# Editing an antibody Fv against an anti-sigma factor antagonist

The target is an anti-sigma factor antagonist from Streptosporangiaceae: MLEKTPLRTEVQSTAEGTVRLVLTGDLDYDTAAELFTLAQELFSADLRLLELDLSGLDFVDSSGVAALINVYNTARARNSAMRIIALTPYLRHLFKVTALDQVFELPPA

The starting binder is an antibody Fv: VH: QVQLVQSGAEVKKPGSSVKVSCKASGYSISILETHWVRQAPGQGLEWMGEIFPARGRTDYNQRFKGRVTITADESTSTAYMELSSLRSEDTAVYYCARIGLDGFFVVLIWGQGTLVTVSS VL: DIVMTQTPLSLSVTPGQPASISCRSSQSLLNIYGKSSLHWYLQKPGQSPQLLIYEASNRFSGVPDRFSGSGSGTDFTLKISRVEAEDVGVYYCMQSLERRLTFGQGTKLEIK

Computed backbone of the complex, before any changes:
């Protein structure tokens, strides 16, 4: 089965126990599963910190937000962490409206 | 607080059109999906469609294809649902609703509803 | 489309007695996160629907503990342990697994 996927992921090792995941394109109904599956694999490898660079995301819908929440929950269940290190002004506004800025400790504007 | 406030009740004649507005306060309408759901008197809830303005993305229930148009105006943070070629069966309360996230919970937040009555 | 079927469509209950409402989906509502995308709403007379239970079993903030939800996959139940007069209205299950939202037919709860 061939599936169009507008989400691109780049995994960067930045330090022992830390991985940076750079996302570009769309995080939505069609691509949310790709993010979640990748994060599950990363945390299975004894990852202590997953850093997310969301500055390349052009579009995030409610399914994409749900994926981010569940990646966060996966990290906490494993006594690990997820941190957003970069994001767009529109995504920062979305997180504020949904009170997720109180859950996802966001970098300074 | 985020709220959805809809336009007032309307009385329409068969064959005309109605356009219901849904103003989002506290956020830009462009950053979240807005759904439209209707309820005929004594009937259940029926999903009409959705819009995500940031992508120009709309999705419609096939039962309404050709008669419903959902739009948004980012400058006024307002979504619109227009239903054309009205029939008496279109008499209903029309709701807008959006996806809300209350902390870790995904919920649907509803406007107050707009009664549209179609009668001769 | 995911078809949602509620039973019964109408309940008449003596105050203080329990009530139970069933919702069945035409396909599993289990999402990739292991949660059921099934929610219960109450529409009181003259009001918009209000959330009672989300993700099959979680009570929304401010909802009395006499309301409970259970089930997974395709079969779900809303229970009211002791019906009160303010519980009158129509109860709906709704699925959000797909962007095209679908609702059960509704269950009208009345006081006997």
């Amino acid at each position: 089965m061939l599936e169009k996927t507008p989400l691109r992921t780049e995994v960067q090792s930045t330090a022992e126990g830390t991985v940076r995941l750079v996302l570009t394109g769309d995080l939505d109904y069609d691509t949310a599963a790709e993010l979640f599956t990748l994060a599950q694999e990363l945390f299975s490898a004894d990852l202590r910190l997953l850093e997310l660079d969301l500055s390349g995301l052009d579009f995030v819908d409610s399914s994409g937000v749900a994926a981010l929440i569940n990646v966060y929950n996966t990290a906490r269940a494993r006594n690990s962490a997820m941190r957003i290190i970069a994001l767009t002004p529109y995504l920062r506004h979305l997180f504020k409206v949904t009170a997720l800025d109180q859950v996802f400790e966001l970098p300074p504007a | 607080q985020v709220q959805l406030v809809q336009s007032g009740a309307e009385v329409k004649k068969p064959g005309s059109s109605v356009k219901v507005s849904c103003k989002a306060s506290g956020y830009s309408i462009s950053i979240l999906e807005t759904h439209w759901v209707r309820q005929a008197p004594g009937q259940g809830l029926e999903w009409m469609g959705e819009i995500f303005p940031a992508r120009g993305r709309t999705d419609y229930n096939q039962r309404f294809k050709g008669r419903v148009t959902i739009t948004a105006d980012e400058s006024t943070s307002t979504a619109y649902m227009e239903l054309s070629s009205l029939r008496s069966e279109d008499t209903a309360v029309y709701y807008c609703a959006r996806i809300g996230l209350d902390g870790f919970f995904v919920v649907l937040i509803w406007g107050q509803g707009t009664l549209v009555t179609v009668s001769s | 489309d995911i078809v949602m079927t509620q039973t019964p469509l109408s309940l008449s209950v003596t105050p203080g007695q329990p009530a139970s409402i069933s919702c069945r989906s035409s396909q599993s509502l289990l999402n990739i996160y292991g949660k059921s995308s099934l929610h219960w709403y109450l529409q009181k007379p003259g009001q918009s629907p209000q959330l009672l239970i989300y993700e099959a079993s979680n009570r929304f903030s401010g909802v009395p503990d006499r309301f409970s939800g259970s089930g997974s996959g395709t079969d779900f139940t809303l229970k009211i342990s002791r019906v009160e007069a303010e519980d009158v209205g129509v109860y709906y299950c709704m699925q959000s697994l797909e962007r095209r939202l679908t609702f059960g037919q509704g269950t009208k709860l009345e006081i006997k």

All structures and effects here come from comparing computed models, and none is measured. Binder residues carry H: or L: for the heavy or light chain, and target residues have no prefix. Numbering is sequential along each chain.

The site combines helices and loops. The heavy chain lays H:Ile31 against a helical patch of Tyr90, His93, Leu94 and Val97. Its CDR-H2 covers the loop residue Phe59 and pairs arginines with Asp26 and Asp61, while H:Glu33 hydrogen-bonds to Ser62. The light chain reaches Tyr29 and the helical surface around Phe36, Ala66 and Asn70.

Each step edits the parent, meaning the best design so far.

## Step 1: H:Glu33→Arg and L:Lys35→Asn

H:Glu33 hydrogen-bonds to the backbone and side chain of Ser62, despite lying near the like charge of Asp61. L:Lys35 only grazes Asn70 and Asn73.

The pair is predicted to be strongly affinity-lowering, so the starting design remains the parent. The variant has no reliable placement on the target. Losing the Ser62 bonds is a plausible cause, though this step cannot separate the edits.

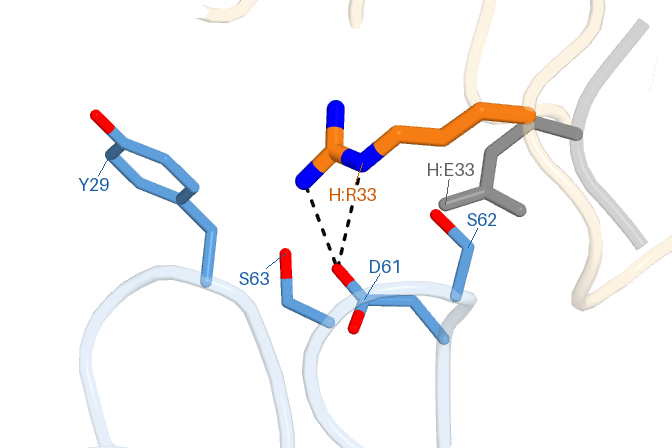
H:Glu33→Arg beside Tyr29, Asp61, Ser62 and Ser63, with the old side chain gray, the new one orange and target residues blue. Only one of the repeated predictions is pictured each time, with dashes for its possible hydrogen bonds; the discussion ignores those that don't recur across predictions.

## Step 2: H:Ile31→Val and L:Tyr33→Thr

H:Ile31 rests on Tyr90, His93, Leu94 and Val97. L:Tyr33 lies across Phe36, Ala66, Ala67 and Asn70 and hydrogen-bonds to the Ala67 backbone.

Under these edits, predicted binding is far worse, and neither is kept. Valine no longer reaches Tyr90, while threonine loses both alanines and the hydrogen bond. Either shorter side chain may leave its patch underfilled.

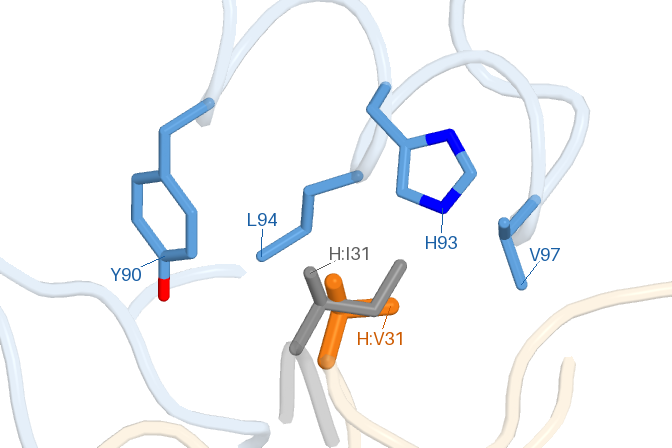
H:Ile31→Val against Tyr90, His93, Leu94 and Val97.

## Step 3: H:Arg57→Asn and L:Glu98→Phe

H:Arg57 forms a salt bridge with Asp61, and L:Glu98 brushes Tyr29.

So edited, the Fv is expected to bind about as before, and the parent stays. Asparagine gives up the bridge and just reaches Met1, while phenylalanine still only brushes Tyr29. The bridge looks dispensable, unless the two edits offset each other.

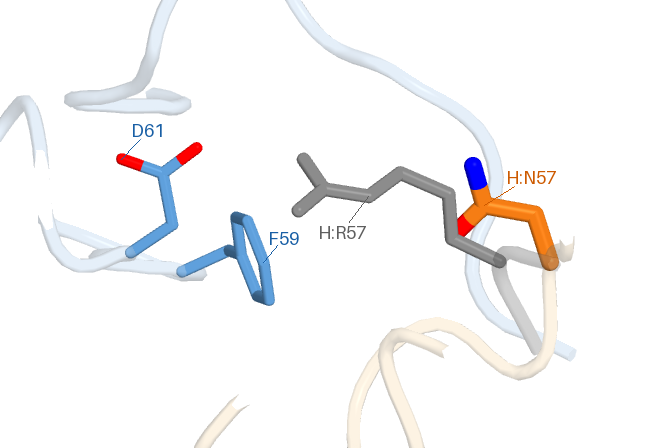
H:Arg57→Asn near Phe59 and Asp61.

## Step 4: H:Ile31→Val and L:Tyr33→Gln

The isoleucine on the Tyr90 patch is shortened again, and glutamine replaces the tyrosine spanning Phe36 and Ala67.

This variant is modelled as strongly affinity-lowering and is set aside. No dependable pose emerges. Glutamine can hydrogen-bond but lacks a broad ring, which may matter here. The valine is shared with step 2, however, and could contribute to both losses.

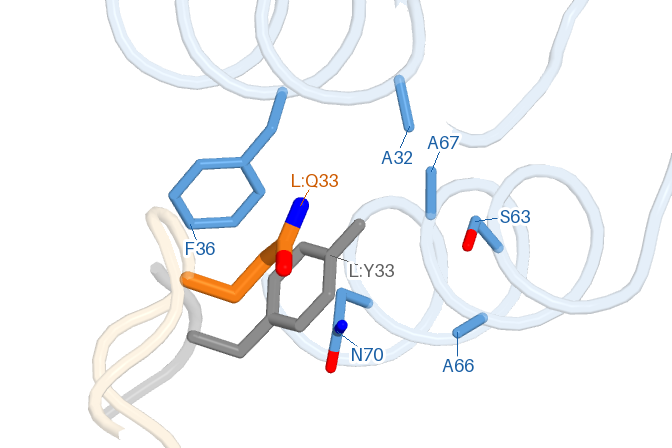
L:Tyr33→Gln among Phe36, Ala66, Ala67 and Asn70.

## Step 5: H:Ile31→Thr and H:Glu33→Ser

Small hydroxyl-bearing residues replace the isoleucine against Leu94 and its neighbours and the glutamate that holds Ser62.

With both changes, computed binding is far worse, and the parent is retained. The placement is too uncertain to read contacts from. Threonine presumably suits the largely nonpolar patch less well, and serine may be too short to reach Ser62.

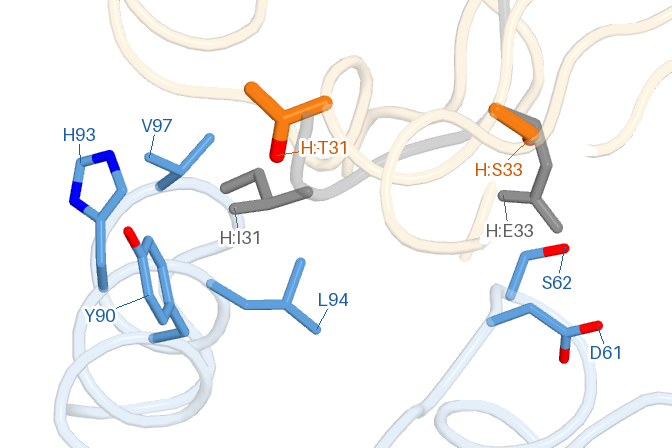
H:Ile31→Thr and H:Glu33→Ser laid onto the parent's pose, with Asp61, Ser62, Tyr90, His93, Leu94 and Val97.

## Step 6: H:Glu33→Arg

The charge reversal beside Asp61 and Ser62 now comes alone.

The Fv is predicted to bind far less readily, and the edit is dropped. Again there is no trustworthy pose, so arginine is enough to cause a loss like that of step 1. A positive charge near Asp61 looks attractive, but arginine cannot accept hydrogen bonds as a carboxylate does, and those to Ser62 probably matter more.

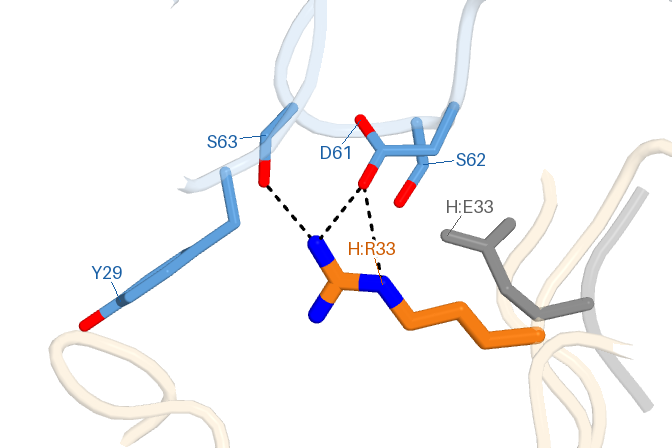
H:Glu33→Arg with Tyr29, Asp61, Ser62 and Ser63.

## Step 7: H:Phe104→Leu

H:Phe104, in CDR-H3, has no consistent contact with the target.

The edit is predicted to be affinity-enhancing, and this variant becomes the parent. Leucine makes only glancing contact with Ile69, too little to explain the gain. A smaller hydrophobic side chain may let the loop settle more easily against the helix.

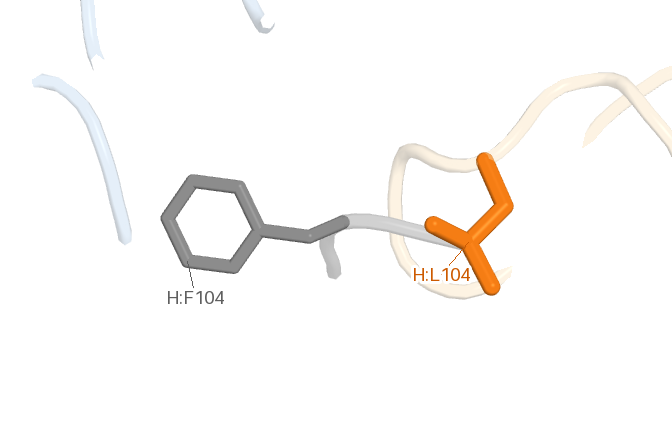
H:Phe104→Leu, with the earlier binder laid onto the variant's pose and no target residue near enough to draw.

## Step 8: H:Leu101→Val

H:Leu101 touches Thr98 in the starting design but has no steady partner in this parent.

Under this edit, modelled binding is essentially unaffected, and the parent keeps leucine. Valine sits against Thr98 and Leu100, so it appears to fit, although those contacts bring no clear advantage.

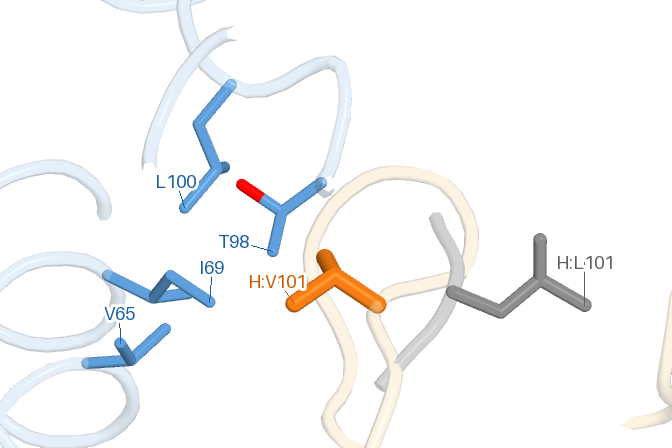
H:Leu101→Val near Val65, Ile69, Thr98 and Leu100.

## Step 9: H:Gly103→Thr

H:Gly103 makes a backbone-to-backbone hydrogen bond with Thr98.

The edited Fv is expected to bind less readily, so glycine stays. Threonine loses the bond and finds no lasting contact in its place. Glycine allows backbone angles that a branched residue resists, and the loop probably needs that freedom to meet Thr98.

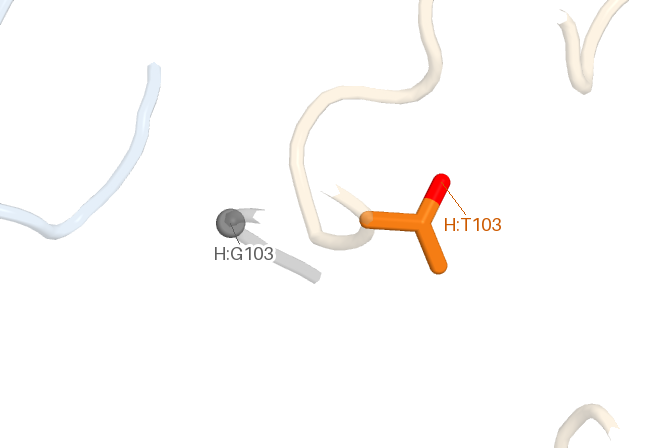
H:Gly103→Thr, with the parent laid onto the variant's pose and no target residue within drawing range.

## Step 10: H:Glu33→Tyr

A neutral aromatic residue replaces the glutamate bonded to Ser62, removing the like charge beside Asp61.

The variant is computed to be strongly affinity-lowering and is discarded. It has no well-defined pose. Arginine, tyrosine and, in a paired edit, serine all fare badly here, suggesting that Ser62 calls for both the reach and the carboxylate of glutamate.

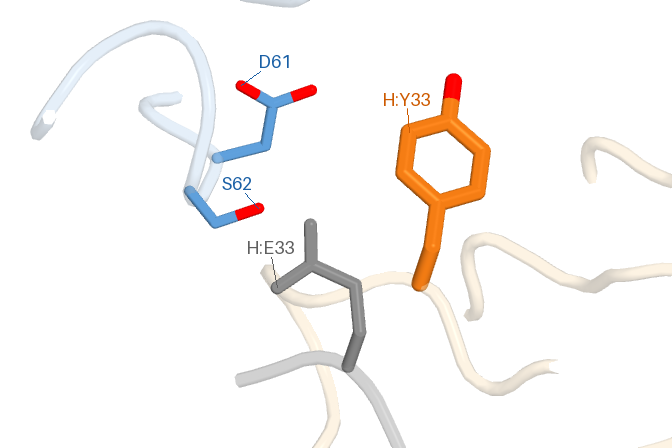
H:Glu33→Tyr beside Asp61 and Ser62.

## Step 11: L:Arg99→Phe

L:Arg99, in CDR-L3, lies against Tyr29.

With phenylalanine, predicted binding is worse, and the parent stands. The ring still meets Tyr29, and H:Leu32 even gains Thr98, so the contacts do not explain the loss. Arginine's charge may suit an aromatic neighbour on this acidic surface.

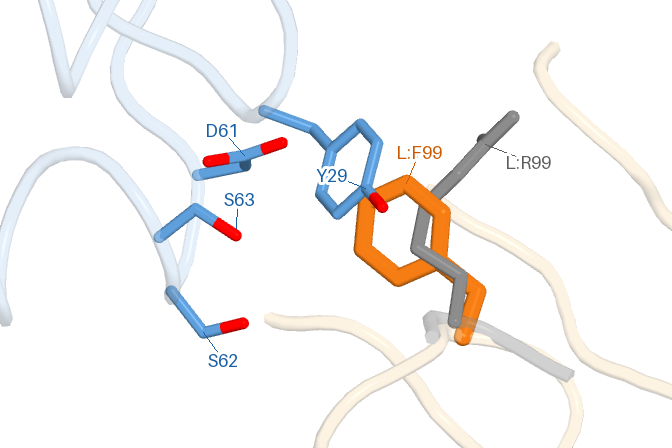
L:Arg99→Phe with Tyr29, Asp61, Ser62 and Ser63.

## Step 12: H:Tyr27→Leu and H:Arg55→Leu

H:Tyr27 touches Val97. H:Arg55 forms a salt bridge with Asp26 and leans on Phe59.

The Fv is now predicted to bind far less readily, and neither edit is carried forward. The leucines preserve the Val97 and Phe59 contacts, but the bridge is gone. That makes H:Arg55 the likelier source of the loss, without clearing the other edit.

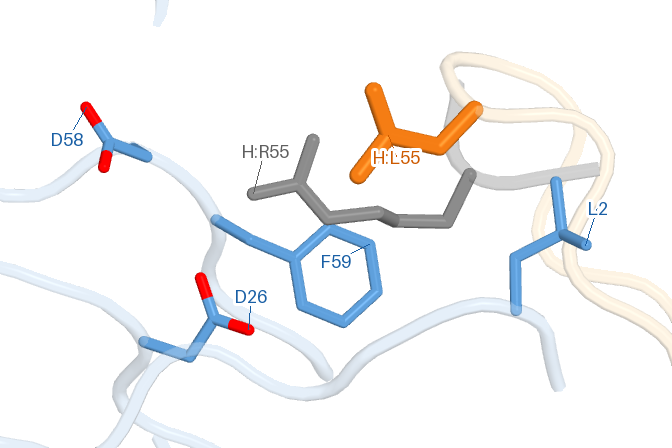
H:Arg55→Leu among Leu2, Asp26, Asp58 and Phe59.

## Step 13: H:Arg55→Pro

The same arginine, partner to Asp26 and Phe59, is changed alone.

Proline is modelled as affinity-lowering and is not kept. It still touches Phe59, and H:Arg57 picks up both Asp26 and Phe59. Elsewhere H:Phe105 gains Ile69 and H:Glu33 sits farther from Asp61, while H:Tyr27 loses Val97 and H:Ile31 loses Tyr90. The neighbouring arginine seems to compensate only partly for the missing bridge.

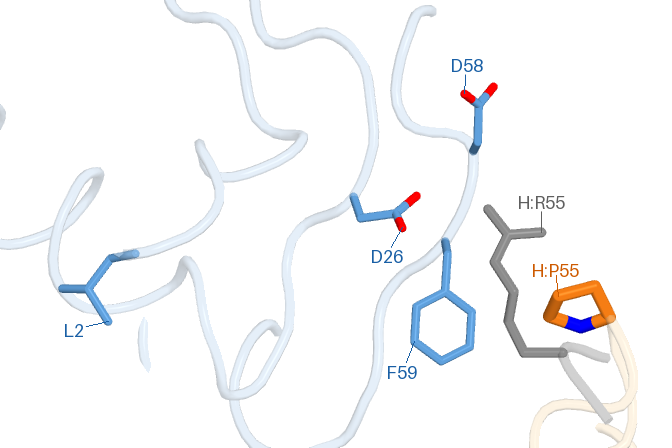
H:Arg55→Pro among Leu2, Asp26, Asp58 and Phe59.

## Step 14: H:Phe105→Met

In the parent, H:Phe105 of CDR-H3 rests against Ser62 and Val65.

Under this edit, computed binding is about the same, and the parent is unchanged. Methionine has no persistent target contact, and H:Ile31 loses Val97. The ring's contacts apparently contribute little overall.

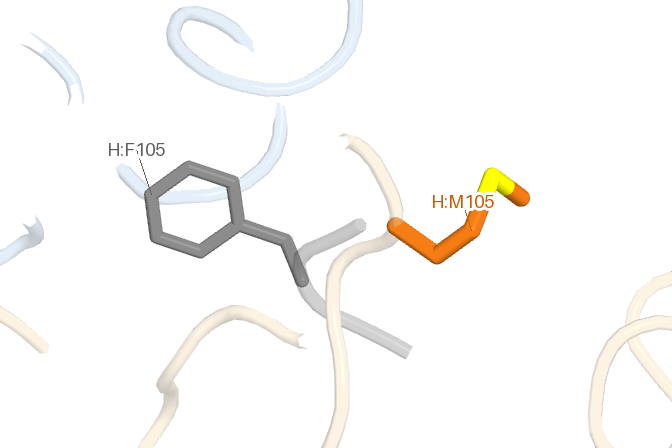
H:Phe105→Met, with the parent laid onto the variant's pose and no target residue close enough to show.

## Step 15: H:Phe105→Ile

Isoleucine now replaces the ring against Ser62 and Val65.

The Fv is expected to bind more readily, and this variant, which also carries H:Leu104, becomes the parent. Like methionine, isoleucine has no steady partner, and H:Ile31 loses Tyr90, so contacts do not account for the gain. Since methionine brings no benefit, removing the ring seems insufficient. Isoleucine's branching near the backbone may help shape the loop.

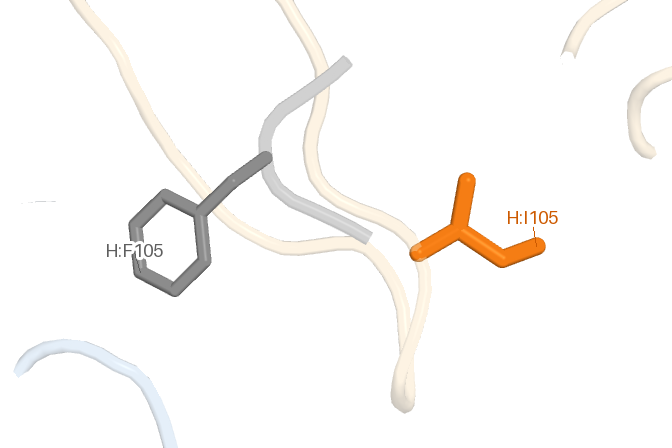
H:Phe105→Ile, with the earlier binder laid onto the variant's pose and no target residue close enough to show.

## Step 16: H:Ala54→Pro and H:Leu101→Val

H:Ala54 makes no consistent contact, while H:Leu101 in this parent touches Val65, Thr98 and Leu100.

The pair is predicted to be affinity-enhancing, and both edits enter the parent. Proline fits against Phe59 and Tyr90, and valine keeps Thr98 and Leu100. H:Ile31 also regains Tyr90, and H:Val106 meets Ala66. Proline plausibly fills space by the aromatic rings while stiffening CDR-H2. Valine alone is neutral in step 8, but that parent has a different CDR-H3, so the credit stays with the pair.

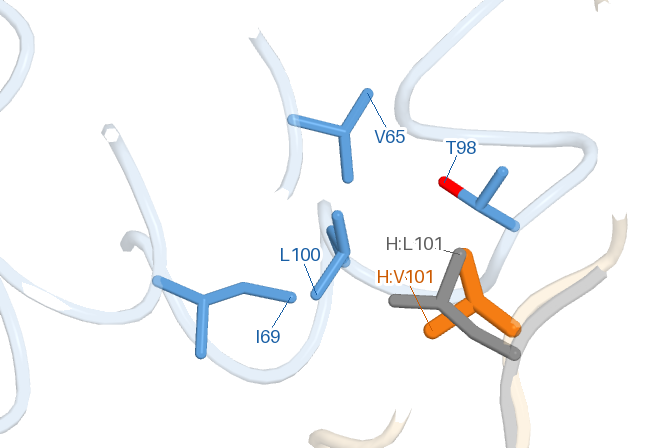
H:Leu101→Val with Val65, Ile69, Thr98 and Leu100.

## Step 17: H:Pro54→Leu and L:Tyr33→Trp

H:Pro54 contacts Phe59 and Tyr90. L:Tyr33 still covers Phe36, Ala66, Ala67 and Asn70 and bonds to the Ala67 backbone.

Under these edits, predicted binding is worse, and the parent holds. Both replacements keep the same neighbours, but tryptophan loses the hydrogen bond. Elsewhere H:Ser28 gains a backbone hydrogen bond with His93, H:Val101 reaches Ile69, and H:Glu33 replaces H:Leu32 against Asp61. The missing tyrosine hydroxyl, the loss of proline's rigidity or both may outweigh those additions.

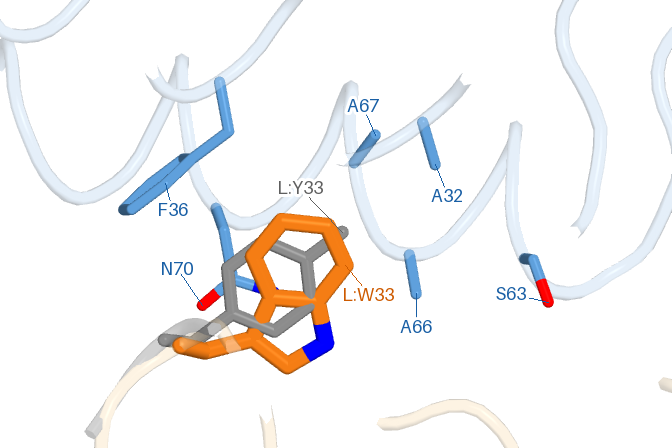
L:Tyr33→Trp among Phe36, Ala66, Ala67 and Asn70.

## The resulting design

The best of the series is the step 16 variant, carrying H:Ala54→Pro, H:Leu101→Val, H:Phe104→Leu and H:Phe105→Ile. It is predicted to bind far better than the start, and its interface is modelled with confidence.

Its sequence is: VH: QVQLVQSGAEVKKPGSSVKVSCKASGYSISILETHWVRQAPGQGLEWMGEIFPPRGRTDYNQRFKGRVTITADESTSTAYMELSSLRSEDTAVYYCARIGVDGLIVVLIWGQGTLVTVSS VL: DIVMTQTPLSLSVTPGQPASISCRSSQSLLNIYGKSSLHWYLQKPGQSPQLLIYEASNRFSGVPDRFSGSGSGTDFTLKISRVEAEDVGVYYCMQSLERRLTFGQGTKLEIK

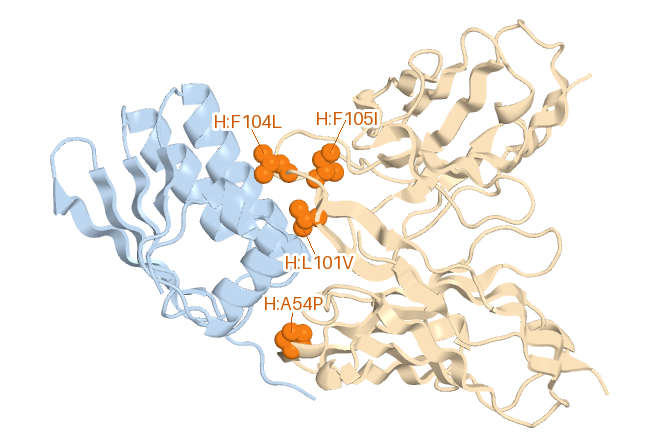
The whole final complex, with the target pale blue, the binder pale orange and side chains that differ from the start as orange spheres.

## What this target wants from a binder

Among polar contacts, the predictions favor H:Glu33 for its hydrogen bonds to Ser62, H:Arg55 for its bridge to Asp26, and L:Arg99 against Tyr29. The bridge from H:Arg57 to Asp61 appears less important.

Around these, they favor closely fitting side chains: H:Ile31 on the Tyr90 patch, H:Pro54 against Phe59 and Tyr90, and L:Tyr33 with its ring by Phe36 and its hydrogen bond to Ala67. The evidence for these three comes only from paired edits.

In CDR-H3, they favor glycine at H:103 and branched aliphatic residues over phenylalanine at H:104 and H:105. In the final model H:Leu104 lies against Ile69, Tyr72 and Val103, whereas H:Ile105 probably acts indirectly. Either leucine or valine serves at H:101, beside Thr98 and Leu100.

The predictions argue against replacing H:Glu33 merely to relieve its like charge with Asp61, exchanging H:Arg55 or L:Arg99 for nonpolar residues, or shrinking H:Ile31 and L:Tyr33 together. On this surface, a replacement can touch the same neighbours and still lose the charge or hydrogen bond that seems to make the position useful.